Scientist: Which surface of the target, a Chryseobacterium GLPGLI family protein, does this 72-residue minibinder cover?

The target sequence is: MKFFISIFIFGSALISAQQTKILGDFSMKASSYSAKVFEKSDLNIYYQFKFLKDAKISQNPREGLCVLQIGENYSKFSDTKTLAKDSLSEKFSHLESVGVKEMNQLFTYNPLWTMESLKSTVDKKVTYQKRYKTKYEYEEIQSELKWQLHNESKKILDYSCKKATVKYRGREFIAWYTMEVPINNGPYVFEGLPGLILELEDSQNKYHFIAVRIDKKPMDIYLRNDKEILRISRAKFREVEKTYHDNPGAFHGKAVNEDGSPMVVKSKPLLYDPFELE

The starting binder is: MRVKLIAEQHGDEYELDAFDADTGEDTGITFYFFYDLDEYHFVIQQEGKKEYETFQTFNELLLRAVEVVQNS

A model of the two together, with the target as the first chain:
Amino acid sequence: MKFFISIFIFGSALISAQQTKILGDFSMKASSYSAKVFEKSDLNIYYQFKFLKDAKISQNPREGLCVLQIGENYSKFSDTKTLAKDSLSEKFSHLESVGVKEMNQLFTYNPLWTMESLKSTVDKKVTYQKRYKTKYEYEEIQSELKWQLHNESKKILDYSCKKATVKYRGREFIAWYTMEVPINNGPYVFEGLPGLILELEDSQNKYHFIAVRIDKKPMDIYLRNDKEILRISRAKFREVEKTYHDNPGAFHGKAVNEDGSPMVVKSKPLLYDPFELE
Amino acid sequence: MRVKLIAEQHGDEYELDAFDADTGEDTGITFYFFYDLDEYHFVIQQEGKKEYETFQTFNELLLRAVEVVQNS
């Protein structure tokens, strides 16, 4: 990164002033927004999320906030910044254009847990959405998790919790659940215990969710359904995810020249260590 | 020239088109950008090649786009 000159924009106020005279205007065309609301939640559980992306680079986990929204027939798990970004995007979709201020506001919402999962309690179907440039959607029938119950106890949010463990798609998870809230639910796809999961962590300490607040404020349980959303199989989504990490530069900009010849791409692979190893 | 930049969102990527701000004429120059890993990623495509630059602020990205247009 050649940032000294760019970051030295402090001492380059003269350069900034000259370029302000040259830059006439910036605008962004309004983007469409579409969503389907399934129901309103009647219970919301907020989980602090800690994520250790690459232990070789940093031992400090990144932190975010997720919400499990529970309704009569559905529950949804997502990062709260995804919801905030969607709310702002919906607001902007009613404008002809927006400027730098609005763009900066939009970019303050950087979700850490980027998968959205909608669980149907009636038919056991889970619908997933995740974005790699384009938003992808897939669904599957939720498989039964085979929990091993343990006798250890602790308190979380003043609820008595018991320990359970499960192997899920190549990772081992530890859950703490409370029968004092007799709701069969938890972060992401995790459920199948006789109470609400208030803490979930994998055995390698890469992913950690812990409940920090519970409220009953009604919230829309929704999924985006914009026309550009691509509906694919789970297997195809896993191929997209792998391909993105192998060559992220191929996903952005044009892949081919106007004559159809391949464009030269210089990008480094990203670490590929997904939540679901299988 | 004075440069006008117009963006259009395509998923998490933005197409950025440059125009002459005084005449309204399309320069034919297009860039792409996205925000990821706490940085603005700016994609410059020329002569069959993609190059990436990163910036900490959106204003820096926009000024770089203007610079590229003026040096074209």

Colleague: Its first strand pairs with target residues D25 to K29, beside a hydrophobic patch of F26, M28, M103 and F107. Its helix reaches the target's Q19, I22 and L23, while other strands meet K133 and H252. All structures and binding effects here are computed estimates, untested by experiment.

Scientist: Take that binder as the template, our best design so far. Gain, loss or no change from K49R?

Colleague: Essentially no predicted change. Both side chains at this loop position touch the target's V264. Arginine is no longer close to the like-charged target K266, but the candidate gains nothing apparent, so the template stays.

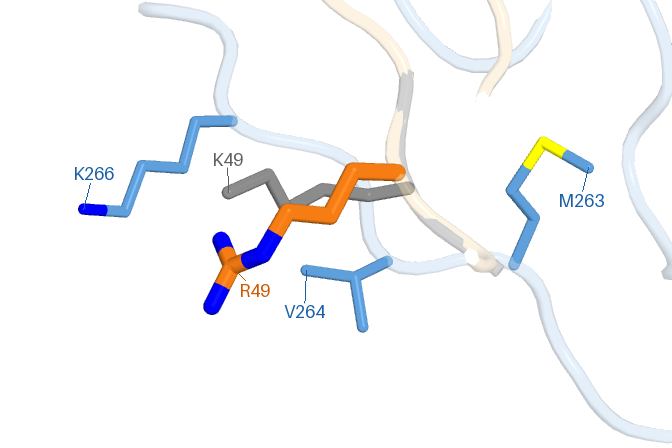
K49R near target M263, V264 and K266, with the old side chain gray, the new one orange and target residues blue. In every panel, a dashed line is a polar contact in that particular model; the discussion ignores those that don't recur across predictions.

Scientist: Is binding lost with E13D/Y14P?

Colleague: Yes, predicted binding declines sharply. In the second strand, E13 forms a salt bridge with target K133 and hydrogen bonds to H252 and the G253 backbone, while Y14 lies against M28, M103 and F107. The candidate cannot be placed reliably. Aspartate has less reach and proline disrupts strands, so either could be responsible.

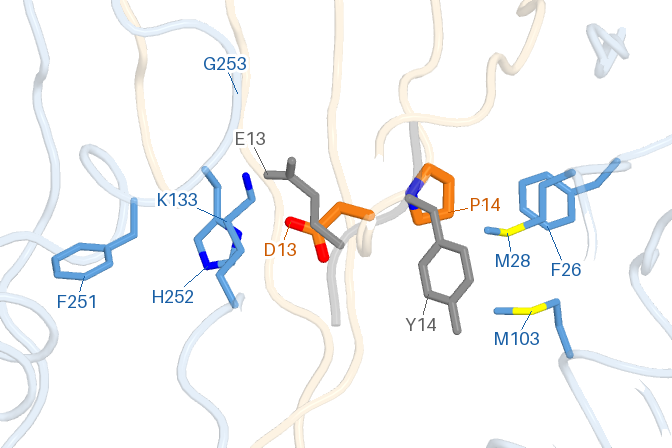
E13D/Y14P with target F26, M28, M103, K133, F251, H252 and G253.

Scientist: How does L16W change affinity for the target?

Colleague: The prediction is that it lowers it. Both residues meet target F26 from the second strand, but the binder's first strand loses its contacts with K29. The bulky indole may fit poorly here, though the contacts don't establish that.

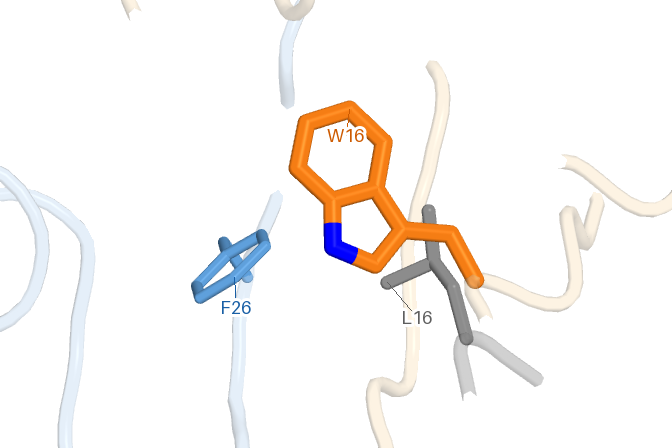
L16W beside target F26.

Scientist: Gain, loss or no change from F34R?

Colleague: No real change is expected, so we keep the template. In the third strand, arginine preserves phenylalanine's contact with target H252 and adds a hydrogen bond to it. The same K29 contacts disappear here too, so their loss alone probably doesn't explain L16W.

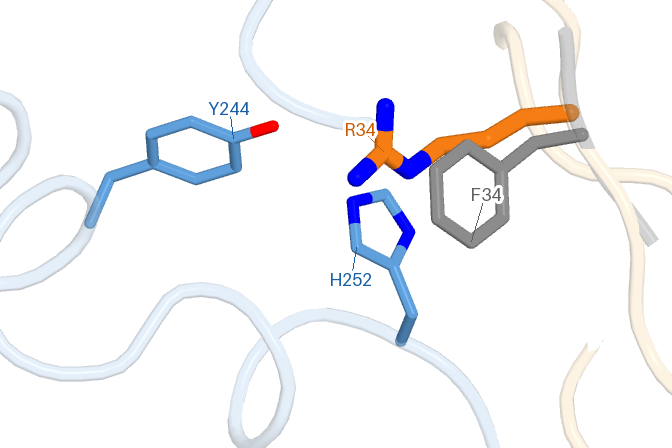
F34R near target Y244 and H252.

Scientist: Is binding lost with Y35E/D38G?

Colleague: No, it's predicted to improve, and this becomes the template. In the third strand, Y35 touches target F107 and hydrogen bonds to N110, whereas glutamate keeps only the F107 contact. In the following loop, D38 grazes target R62 and N110, and glycine grazes just N110. Glycine might let the loop settle more comfortably, but this candidate can't separate the substitutions.

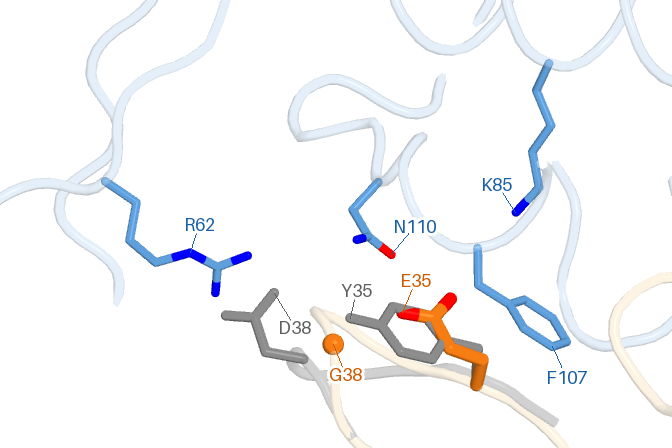
Y35E/D38G among target R62, K85, F107 and N110.

Scientist: How does G38A/F58W change affinity?

Colleague: It's expected to lower it greatly. From the helix, F58 nestles among target F26, V100, M103, N104 and F107. Tryptophan hydrogen bonds to N104 but loses V100, while alanine at 38 only brushes R62, N110 and P111. An oversized ring or a stiffer loop could each be to blame.

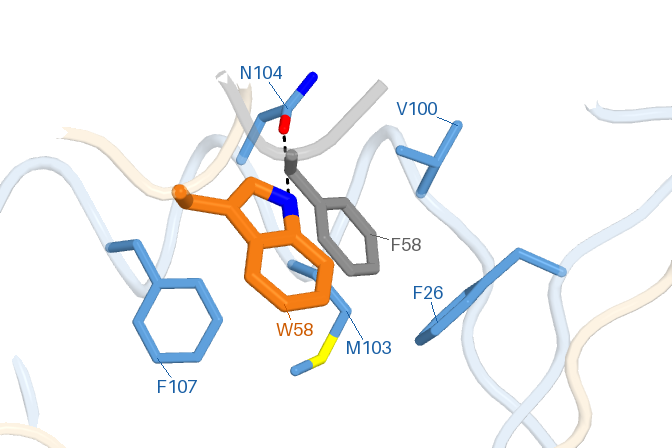
F58W among target F26, V100, M103, N104 and F107.

Scientist: Gain, loss or no change from L63A?

Colleague: About the same predicted binding, so the template stands. This helix leucine touches target Q19, I22 and L23, while alanine makes no lasting contact. That part of the interface seems to contribute little.

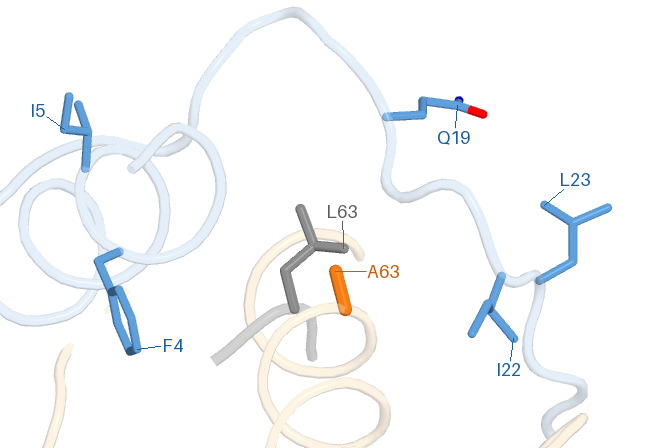
L63A near target F4, I5, Q19, I22 and L23.

Scientist: Is binding lost with A7L?

Colleague: Yes, heavily, in the prediction. A7 tucks against target F26 and M28 while its backbone pairs with the target's. With leucine, no dependable binding arrangement emerges. I infer that there is room for a methyl group, and that more bulk pushes the paired backbones apart.

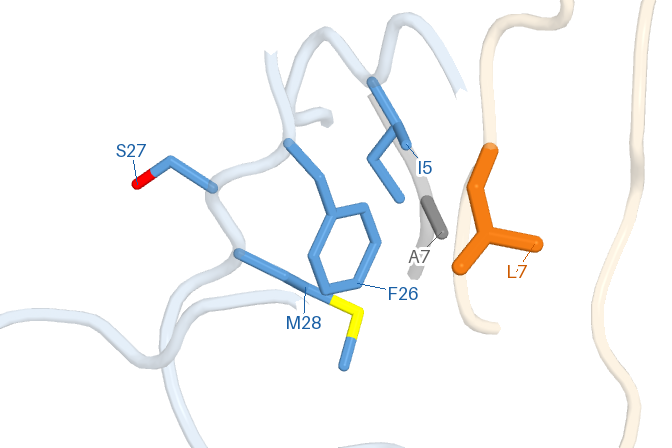
A7L with target I5, F26, S27 and M28.

Scientist: How does Y14M change affinity?

Colleague: It lowers the computed affinity. Methionine still reaches target M28 and F107 but loses M103. Tyrosine's broad, rigid ring probably covers this hydrophobic patch better than a flexible chain.

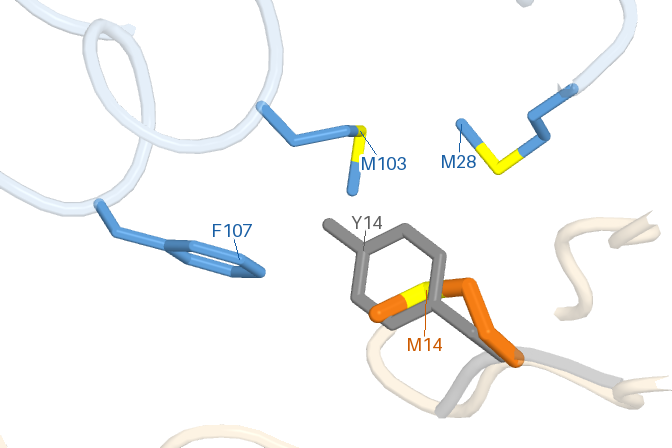
Y14M against target M28, M103 and F107.

Scientist: Gain, loss or no change from Y40E?

Colleague: A predicted gain, carried forward as the template. In the fourth strand, tyrosine rests on target F107, whereas glutamate just skims R62. The binder's F42 now meets F107 and its L37 meets N110, although F33 leaves F107. Negative charge near the arginine may help, as may the repacking, but the faint R62 contact is an incomplete explanation.

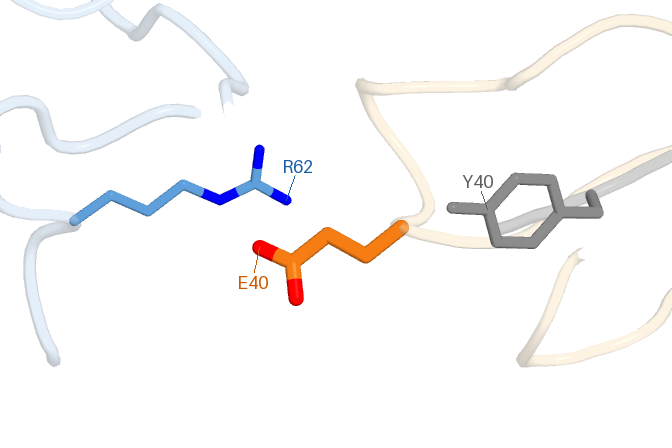
Y40E near target R62, with the old binder laid onto the new pose.

Scientist: Is binding lost with L63A on this template?

Colleague: No, it's predicted to be preserved, and the template stays. Alanine keeps target Q19 but gives up I22 and L23, again suggesting that leucine's bulk is dispensable.

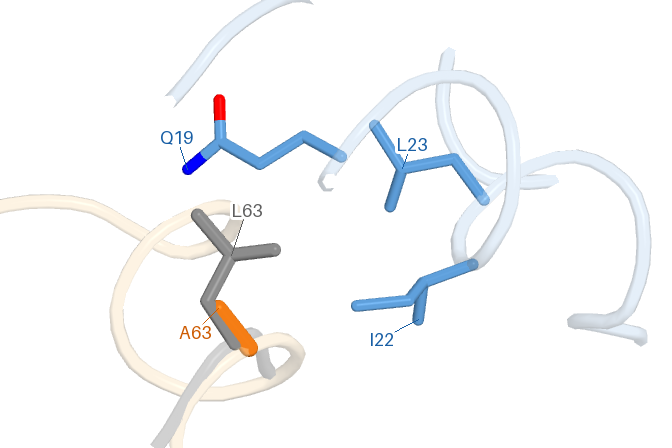
L63A beside target Q19, I22 and L23.

Scientist: How does L16W change affinity in this setting?

Colleague: The modelled affinity falls steeply. Tryptophan touches target M28 instead of F26, and the binder shifts, costing its D12 the contact with R131 and the backbone bond to K133. Both candidates with this substitution suggest that the site accommodates leucine better than a large ring.

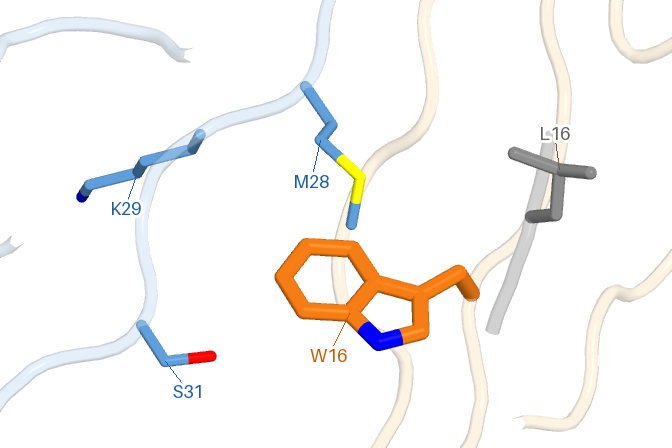
L16W near target M28, K29 and S31, with the old binder laid onto the new pose.

Scientist: Gain, loss or no change from V66A?

Colleague: Little predicted change, so it isn't adopted. Valine contacts target I22, while alanine merely grazes L23. Like position 63, this late helix position appears to tolerate trimming.

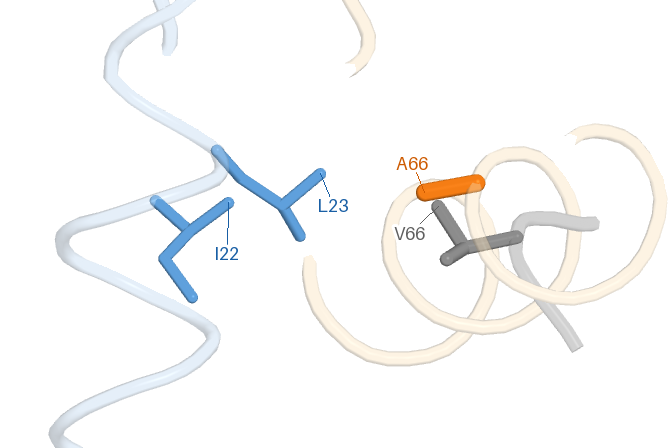
V66A beside target I22 and L23.

Scientist: Is binding lost with E35Y?

Colleague: No, the prediction is a gain, making this the template. Glutamate touches target F107, but the restored tyrosine lies against N110. The binder's F33 returns to F107, and E40 engages R62 more fully. Tyrosine probably suits these uncharged surroundings better. That hints that D38G drove the earlier paired gain, though position 40 has since changed.

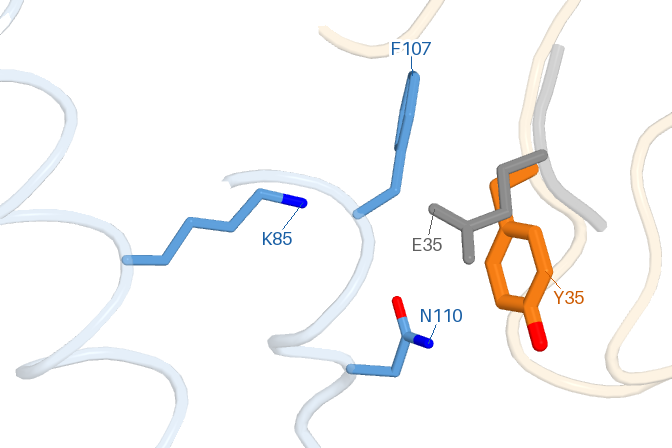
E35Y near target K85, F107 and N110.

Scientist: How does F58H change affinity?

Colleague: It's predicted to lower it substantially. Histidine keeps target M103 and F107 and hydrogen bonds to N104, but loses F26 and V100. A smaller, polar ring likely fills this hydrophobic site poorly. Neither candidate with that hydrogen bond from position 58 matches its phenylalanine template.

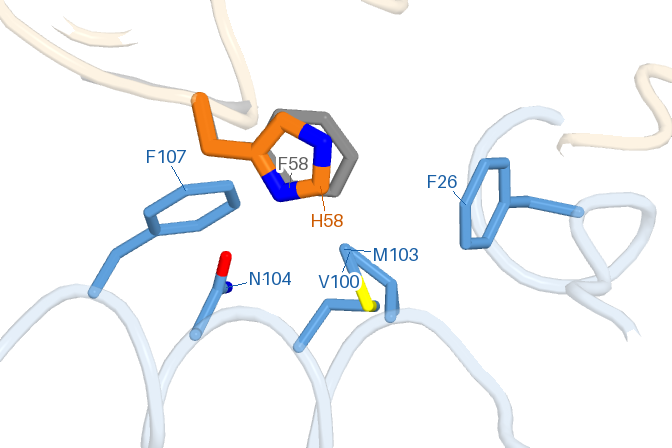
F58H among target F26, V100, M103, N104 and F107.

Scientist: Which design comes out best overall?

Colleague: The one carrying D38G/Y40E, with Y35 restored, which is predicted to bind far better than the start. In its confidently modelled interface, the backbones of binder L37 and G38 hydrogen bond to target R62 and K53, respectively. Binder E39 forms a salt bridge with K53, and E40 with R62.

Its sequence is: MRVKLIAEQHGDEYELDAFDADTGEDTGITFYFFYDLGEEHFVIQQEGKKEYETFQTFNELLLRAVEVVQNS

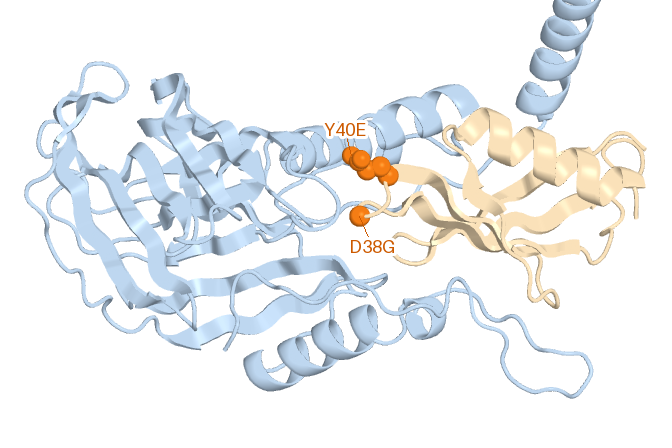
The final complex, with the target pale blue, the binder pale orange and side chains that differ from the start as orange spheres.

Scientist: So what does this target want from a binder?

Colleague: The predictions favor a close hydrophobic fit over target F26, M28, M103 and F107. On the binder, that means a small alanine at 7 where the backbones pair, tyrosine at 14, leucine at 16 and phenylalanine at 58. Alongside, they favor tyrosine at 35 against target N110 and glutamate at 40 facing R62. G38 and E13 are worth keeping, though neither was changed alone.

Binder positions 34, 49, 63 and 66 tolerate the substitutions tried. The predictions argue against extra bulk at 7 or 16, removing the ring at 14, and trading hydrophobic contact at 58 for a hydrogen bond.